The target is a GOLD domain-containing protein from Gammaproteobacteria, possibly a single domain of it. Its binding site spans strands, loops and a short helical stretch.

Target sequence: MNKLALSLGLLLLSSQSAWAHYPYMDCVREGEGIRCDIGYSDGSFATGSDVVIYDYDEQELDRVTSDEHSSVYFDLPEGEFFIQFDAGHEDPAEFDYVELQ

Starting minibinder, 72 residues: GPNFSEAAMRAIAEWLEENGFDADKLESGSVFDEMSGEDLMDLYKYLSSLGKSNEYLPAKRLLRRRIEAKAQ

Computed backbone of the complex, before any changes:
């Protein structure tokens, strides 16, 4: 008569999630600059988050905080650069200038 | 050799074979010494297109360093 209780206990133990909550970012040319839209793999917004531009020597070139639409806006840097959204507890999302259209 | 994720190793090996490089040299990392700056950039763009950039971050960091070295 305790088969249901044992099955429930096993289901609870086996239901541990391995889902990863990853930051994402996509960037496009917008006018004379760059717009990046950020978020998380589960579809949630990333508002009030810092997004940083680095050169290839990993020197910080710019830093902007995302708005209520999970967007940031940059002036276009000179030279080679990449953009990073680091949520602090997962591997960051990156977008490189060579990917801009 | 490089300490890349399983997904990164598979993606890079497949790209290397399709683009005329010896994927057997990936495990040691010596294949990157044979690649031009243009080839390194093409591989970097490919990894950037895969939609799971966090799995590829160590590879992308190595490629950025190699690309910078070719520019010197």
């Amino acid at each position: 008569m305790n088969k249901l209780a044992l099955s429930l206990g096993l289901l609870l133990l086996s239901s541990q999630s391995a889902w990863a909550h990853y930051p994402y970012m996509d960037c496009v040319r917008e006018g004379e600059g760059i717009r990046c839209d950020i978020g998380y793999s589960d579809g949630s917004f990333a508002t009030g988050s810092d997004v940083v531009i680095y050169d290839y020597d990993e020197q910080e070139l710019d830093r902007v905080t995302s708005d209520e639409h999970s967007s940031v806006y940059f002036d276009l840097p000179e030279g080679e650069f990449f953009i990073q959204f680091d949520a602090g507890h997962e591997d960051p999302a990156e977008f490189d200038y060579v990917e801009l259209q | 050799g490089p300490n890349f994720s399983e997904a990164a190793m598979r993606a890079i090996a497949e790209w290397l074979e399709e683009n005329g490089f010896d994927a057997d040299k990936l495990e040691s990392g010596s294949v990157f010494d044979e690649m031009s700056g243009e080839d390194l950039m093409d591989l970097y763009k490919y990894l950037s297109s895969l939609g799971k950039s966090n799995e590829y971050l160590p590879a992308k960091r190595l490629l950025r360093r190699r690309i910078e070295a070719k520019a010197q």

At the site, the target's Tyr56, Phe82, Pro92 and Val98 offer nonpolar surface among acidic residues, including Asp57, Glu58, Glu80, Glu94, Asp96 and Glu99. All structures here are computed, so every effect on binding is a prediction rather than a measurement. Each round makes one edit to the incumbent, the best binder so far.

## Round 1: Glu68

Q: The starting design has no reliable pose from which to read contacts. What does changing its Glu68 to Ala, in helix 5, do?

A: It is predicted to improve binding greatly, and the variant becomes the incumbent. Ala68 rests against the target's Tyr56. A small nonpolar group probably suits that ring, while removing a negative charge may ease repulsion from nearby acids.

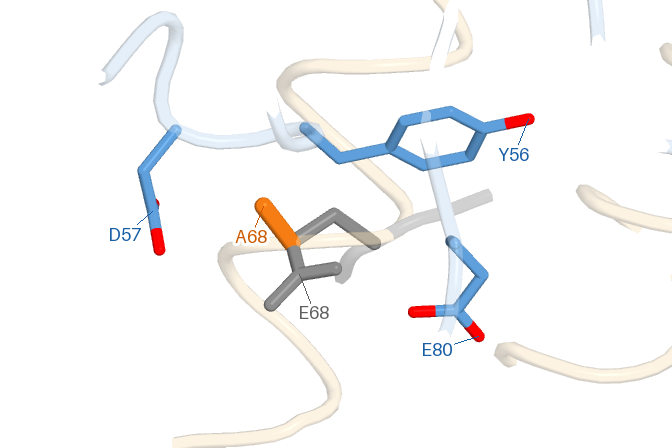
Glu68 (gray) to Ala (orange), with the target's Tyr56, Asp57 and Glu80 in blue. In every panel, a dashed line is a polar contact in that particular model; the text goes by what most predictions agree on, which may be fewer bonds.

## Round 2: Lys52

Q: Lys52, in a binder loop, forms a salt bridge with the target's Glu99. How does Lys52 to Arg fare?

A: Predicted binding hardly changes, and the incumbent stays. Arginine keeps the bridge and reaches the target's Asp26 and Phe95, but binder residues 44 and 48 lose packing, which may offset the gain.

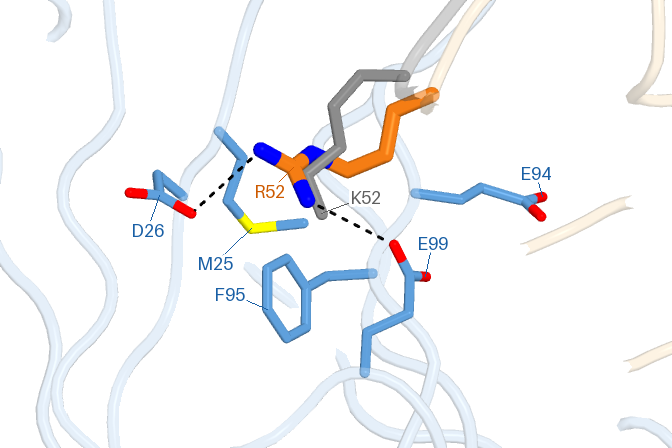
Lys52 to Arg, with the target's Asp26, Phe95 and Glu99.

## Round 3: Arg65

Q: Arg65, in binder helix 5, pairs with the target's Glu58. What follows from Arg65 to Glu?

A: The edit is predicted to impair binding severely and is dropped. No reliable pose remains, probably because like charges would now face each other.

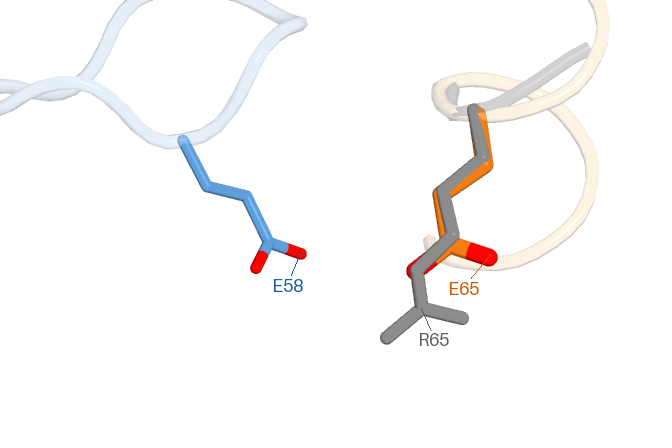
Arg65 to Glu, overlaid on the incumbent's pose beside the target's Glu58.

## Round 4: Arg64

Q: Arg64, in the same helix, lies against the target's Tyr56 and Phe82 and bridges to Glu94. What about Arg64 to Lys?

A: Lysine is predicted to impair binding sharply, so arginine stays. The binder's placement becomes uncertain. Charge alone seems insufficient, as arginine's flat guanidinium group can lie against rings while pairing with an acid.

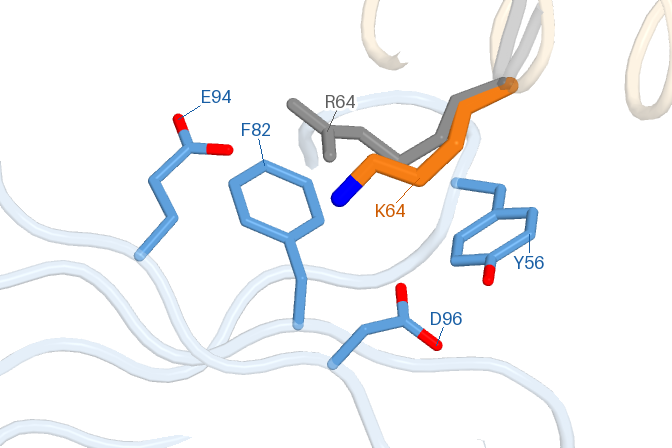
Arg64 to Lys, overlaid on the incumbent's pose with the target's Tyr56, Phe82, Glu94 and Asp96.

## Round 5: Lys52

Q: What happens with Lys52 to Gly, which removes the binder side chain paired with the target's Glu99?

A: This is predicted to impair binding and is not kept. Glycine makes no lasting target contact. The lost salt bridge, which lysine and arginine both supply, is the likely cost.

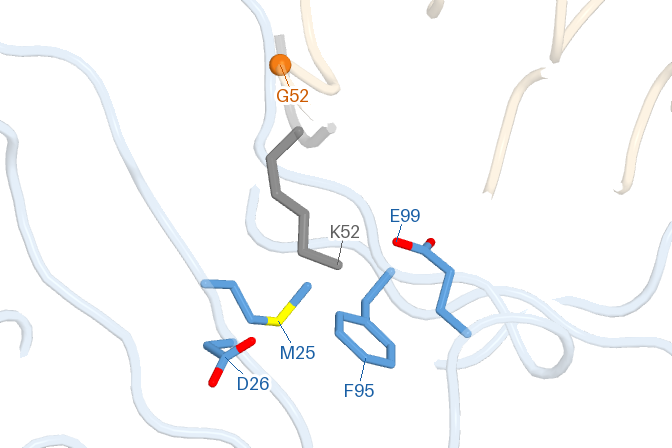
Lys52 to Gly, with the target's Met25, Asp26, Phe95 and Glu99.

## Round 6: Met41

Q: Met41, in binder helix 4, grazes the target's Tyr56, Glu80, Tyr97 and Val98. What does Met41 to Glu do?

A: It is predicted to impair binding greatly, and methionine stays. The variant has no dependable pose. Even a lightly engaged position may be unable to carry a negative charge near the target's Glu80.

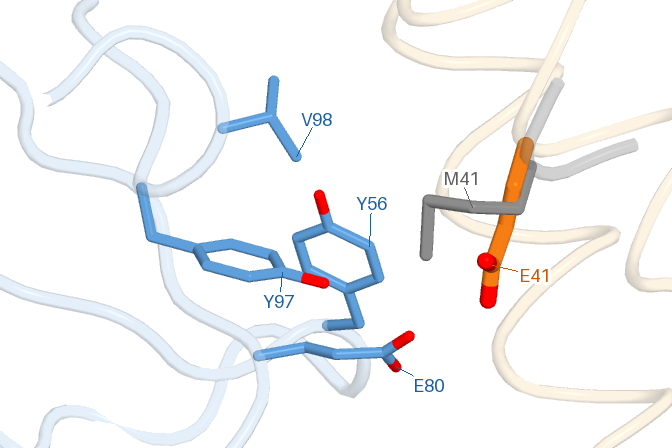
Met41 to Glu, with the target's Tyr56, Glu80, Tyr97 and Val98.

## Round 7: Tyr44

Q: Tyr44, in binder helix 4, contacts the target's Tyr56, Asp96 and Val98, and hydrogen-bonds to Asp96. How does Tyr44 to Trp compare?

A: Tryptophan is predicted to impair binding severely and is set aside. No convincing pose emerges, perhaps because the double ring is too bulky for this space.

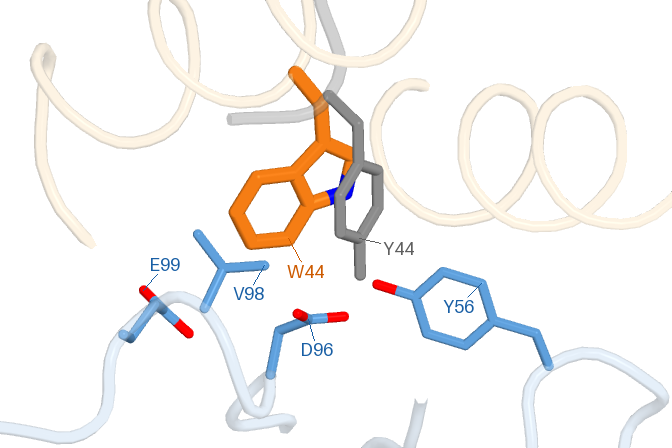
Tyr44 to Trp, with the target's Tyr56, Asp96, Val98 and Glu99.

## Round 8: Tyr44

Q: The same tyrosine still meets the target's Tyr56, Asp96 and Val98. How does Tyr44 to Leu compare?

A: Leucine is predicted to improve binding and joins the incumbent. It contacts Tyr56 and Val98 but gives up Asp96, which now pairs with the binder's Arg64. The binder's Lys60 loses its bridge to the target's Glu99. The smaller side chain may preserve nonpolar packing while giving Arg64 access to a second acid.

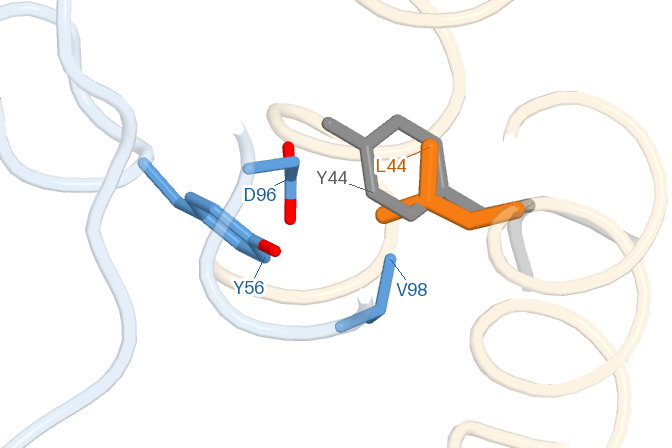
Tyr44 to Leu, with the target's Tyr56, Asp96 and Val98.

## Round 9: Lys45

Q: Lys45, in binder helix 4, leans on the target's Val98. What comes of Lys45 to Arg?

A: Predicted binding holds level, and lysine stays. Arginine also meets Val98, suggesting that either long, positive side chain serves.

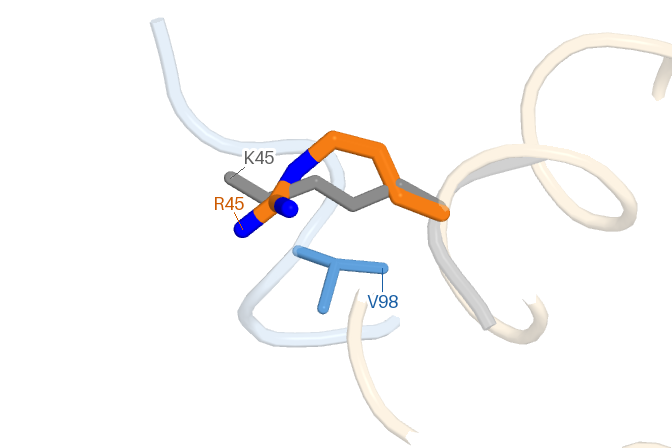
Lys45 to Arg, beside the target's Val98.

## Round 10: Leu57

Q: Leu57, in binder helix 5, sits against the target's Pro92 and Glu94. What is the effect of Leu57 to Val?

A: Little change in binding is predicted, so the incumbent stands. Valine keeps both contacts. The binder's Asn54 trades packing for a hydrogen bond to the backbone of the target's Asp91, while binder Arg65 gains a salt bridge and Lys52 loses one. These shifts may cancel.

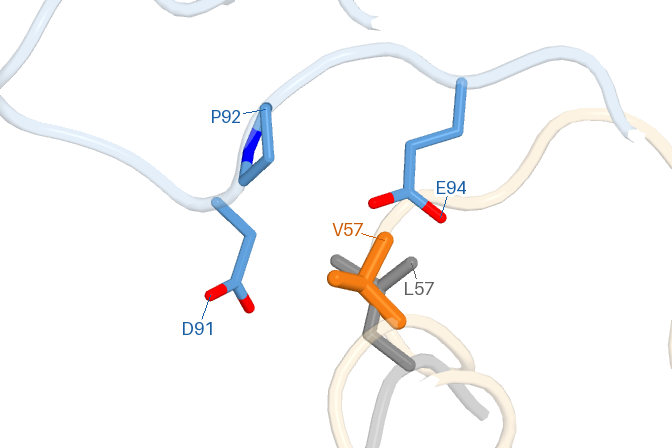
Leu57 to Val, with the target's Asp91, Pro92 and Glu94.

## Round 11: Arg65

Q: In this incumbent, Arg65 only brushes the target's Tyr56. What does Arg65 to Asn do?

A: It leaves predicted binding about the same and is not adopted. Asparagine lightly touches the target's Tyr56 and Glu58. Tolerance of a neutral residue suggests that glutamate's trouble in round 3 is mainly repulsion.

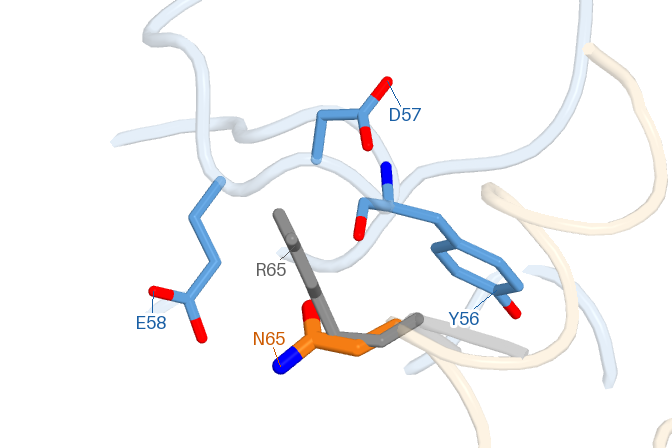
Arg65 to Asn, with the target's Tyr56, Asp57 and Glu58.

## Round 12: Pro2

Q: Pro2, in the binder's opening loop, has no consistent target contact. What about Pro2 to Val?

A: Binding is predicted to be essentially unchanged, and proline stays. Valine makes no lasting contact either, probably because the position lies outside the interface.

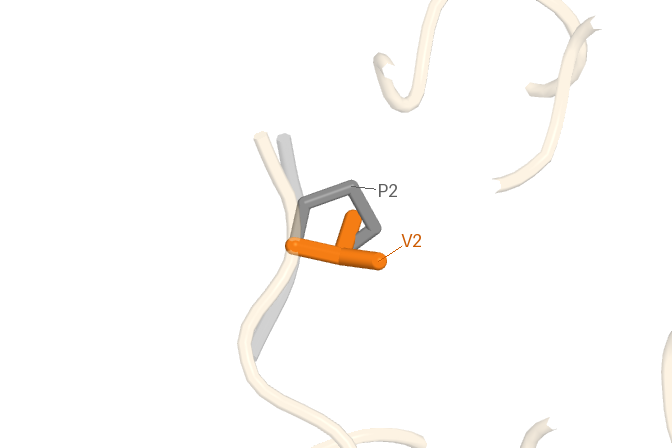
Pro2 to Val, with no target residue near enough to draw.

## Round 13: Arg61

Q: Arg61, in binder helix 5, forms a salt bridge with the target's Glu94. How does Arg61 to Val fare?

A: Predicted binding is similar, and the incumbent remains. Valine skims the target's Tyr56 and Asp57, but the binder sits differently, so the bridge's worth in the original pose is unclear.

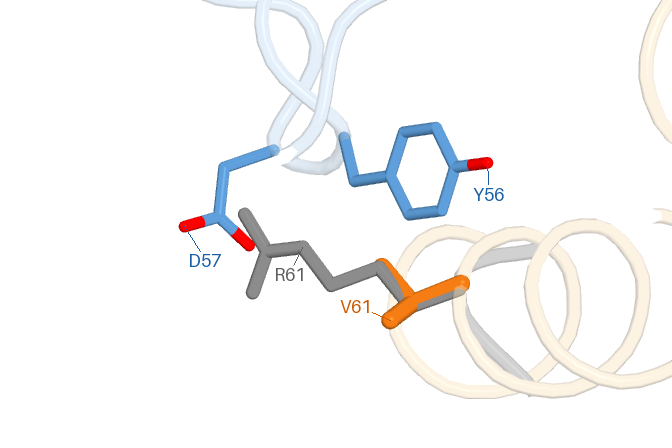
Arg61 to Val, with the incumbent overlaid on the new pose near the target's Tyr56 and Asp57.

## Round 14: Arg64

Q: The binder's Arg64 now bridges to the target's Glu94 and Asp96 while contacting Tyr56 and Phe82. What follows from Arg64 to Ile?

A: The edit is predicted to impair binding greatly and is discarded. The binder cannot be placed reliably. Isoleucine forms no salt bridges and is probably too short to reproduce the packing.

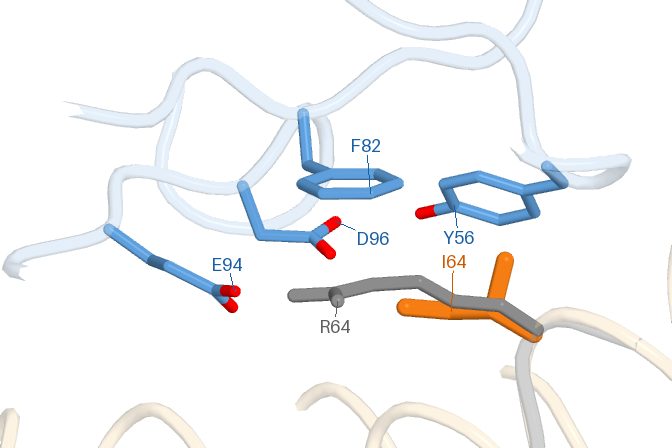
Arg64 to Ile, overlaid on the incumbent's pose with the target's Tyr56, Phe82, Glu94 and Asp96.

## Round 15: Arg64

Q: Starting from those same ring contacts and salt bridges, what does Arg64 to His do?

A: Histidine is predicted to impair binding heavily, so arginine stays. It still meets the target's Tyr56 and Phe82 and hydrogen-bonds to Asp96, but both salt bridges vanish. Packing without a dependable positive charge appears inadequate.

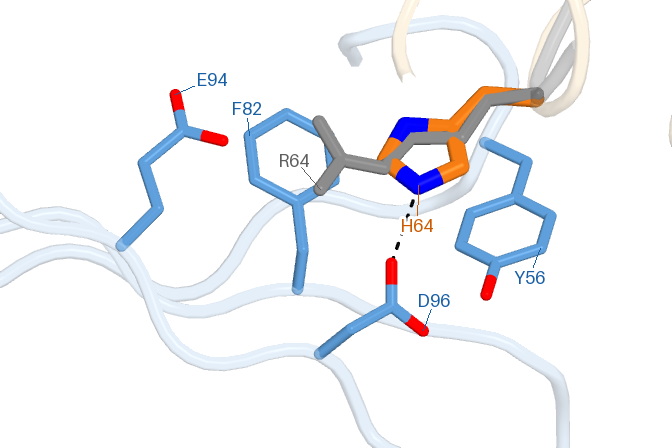
Arg64 to His, with the target's Tyr56, Phe82, Glu94 and Asp96.

## Round 16: Ser48

Q: Ser48, in binder helix 4, touches the target's Glu99. What comes of Ser48 to Leu?

A: Predicted to improve binding, this variant becomes the incumbent. Leucine reaches the target's Asp96 as well as Glu99, plausibly covering their carbon atoms better than serine can. Elsewhere, binder Arg65 regains its bridge to the target's Glu58, while binder Met41 and Leu44 lose some packing.

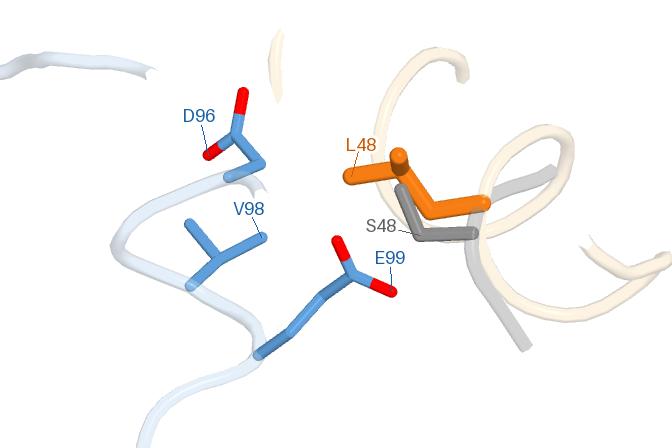
Ser48 to Leu, with the target's Asp96, Val98 and Glu99.

## Round 17: Lys45

Q: The binder's Lys45 still rests on the target's Val98. What is the effect of Lys45 to Trp?

A: It is predicted to impair binding greatly, and lysine stays. Tryptophan keeps that contact, and binder Arg61 gains a bridge to the target's Glu58, so the contacts do not explain the result. Added bulk or lost positive charge may contribute.

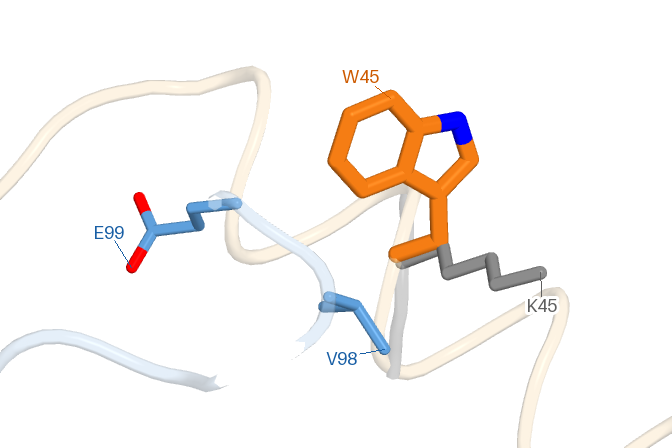
Lys45 to Trp, with the target's Val98 and Glu99.

## The resulting design

The best design combines Glu68 to Ala, Tyr44 to Leu and Ser48 to Leu, and is predicted to bind far better than the start.

Final sequence: GPNFSEAAMRAIAEWLEENGFDADKLESGSVFDEMSGEDLMDLLKYLLSLGKSNEYLPAKRLLRRRIAAKAQ

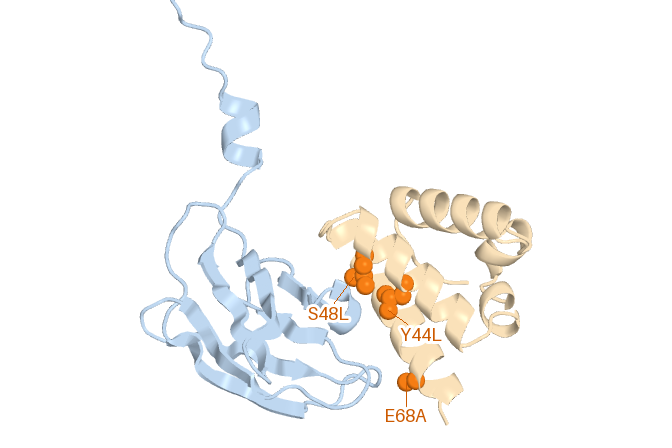
The final complex, with the target pale blue, the binder pale orange and side chains that differ from the start as orange spheres.

## What this target wants

The predictions favor a binder that covers the target's Tyr56 and meets the surrounding acids with positive charge. The binder's Arg64 does both, and lysine, isoleucine and histidine all fall far short there. Nonpolar binder residues Leu44, Ile67 and Ala68 gather around the same ring, while Leu48 lies over the target's Asp96 and Glu99.

Further out on the binder, the predictions favor lysine or arginine at 45 and 52, and accept leucine or valine at 57 and arginine or asparagine at 65. They argue against glutamate at 41, 65 or 68, tryptophan at 44 or 45, and glycine at 52.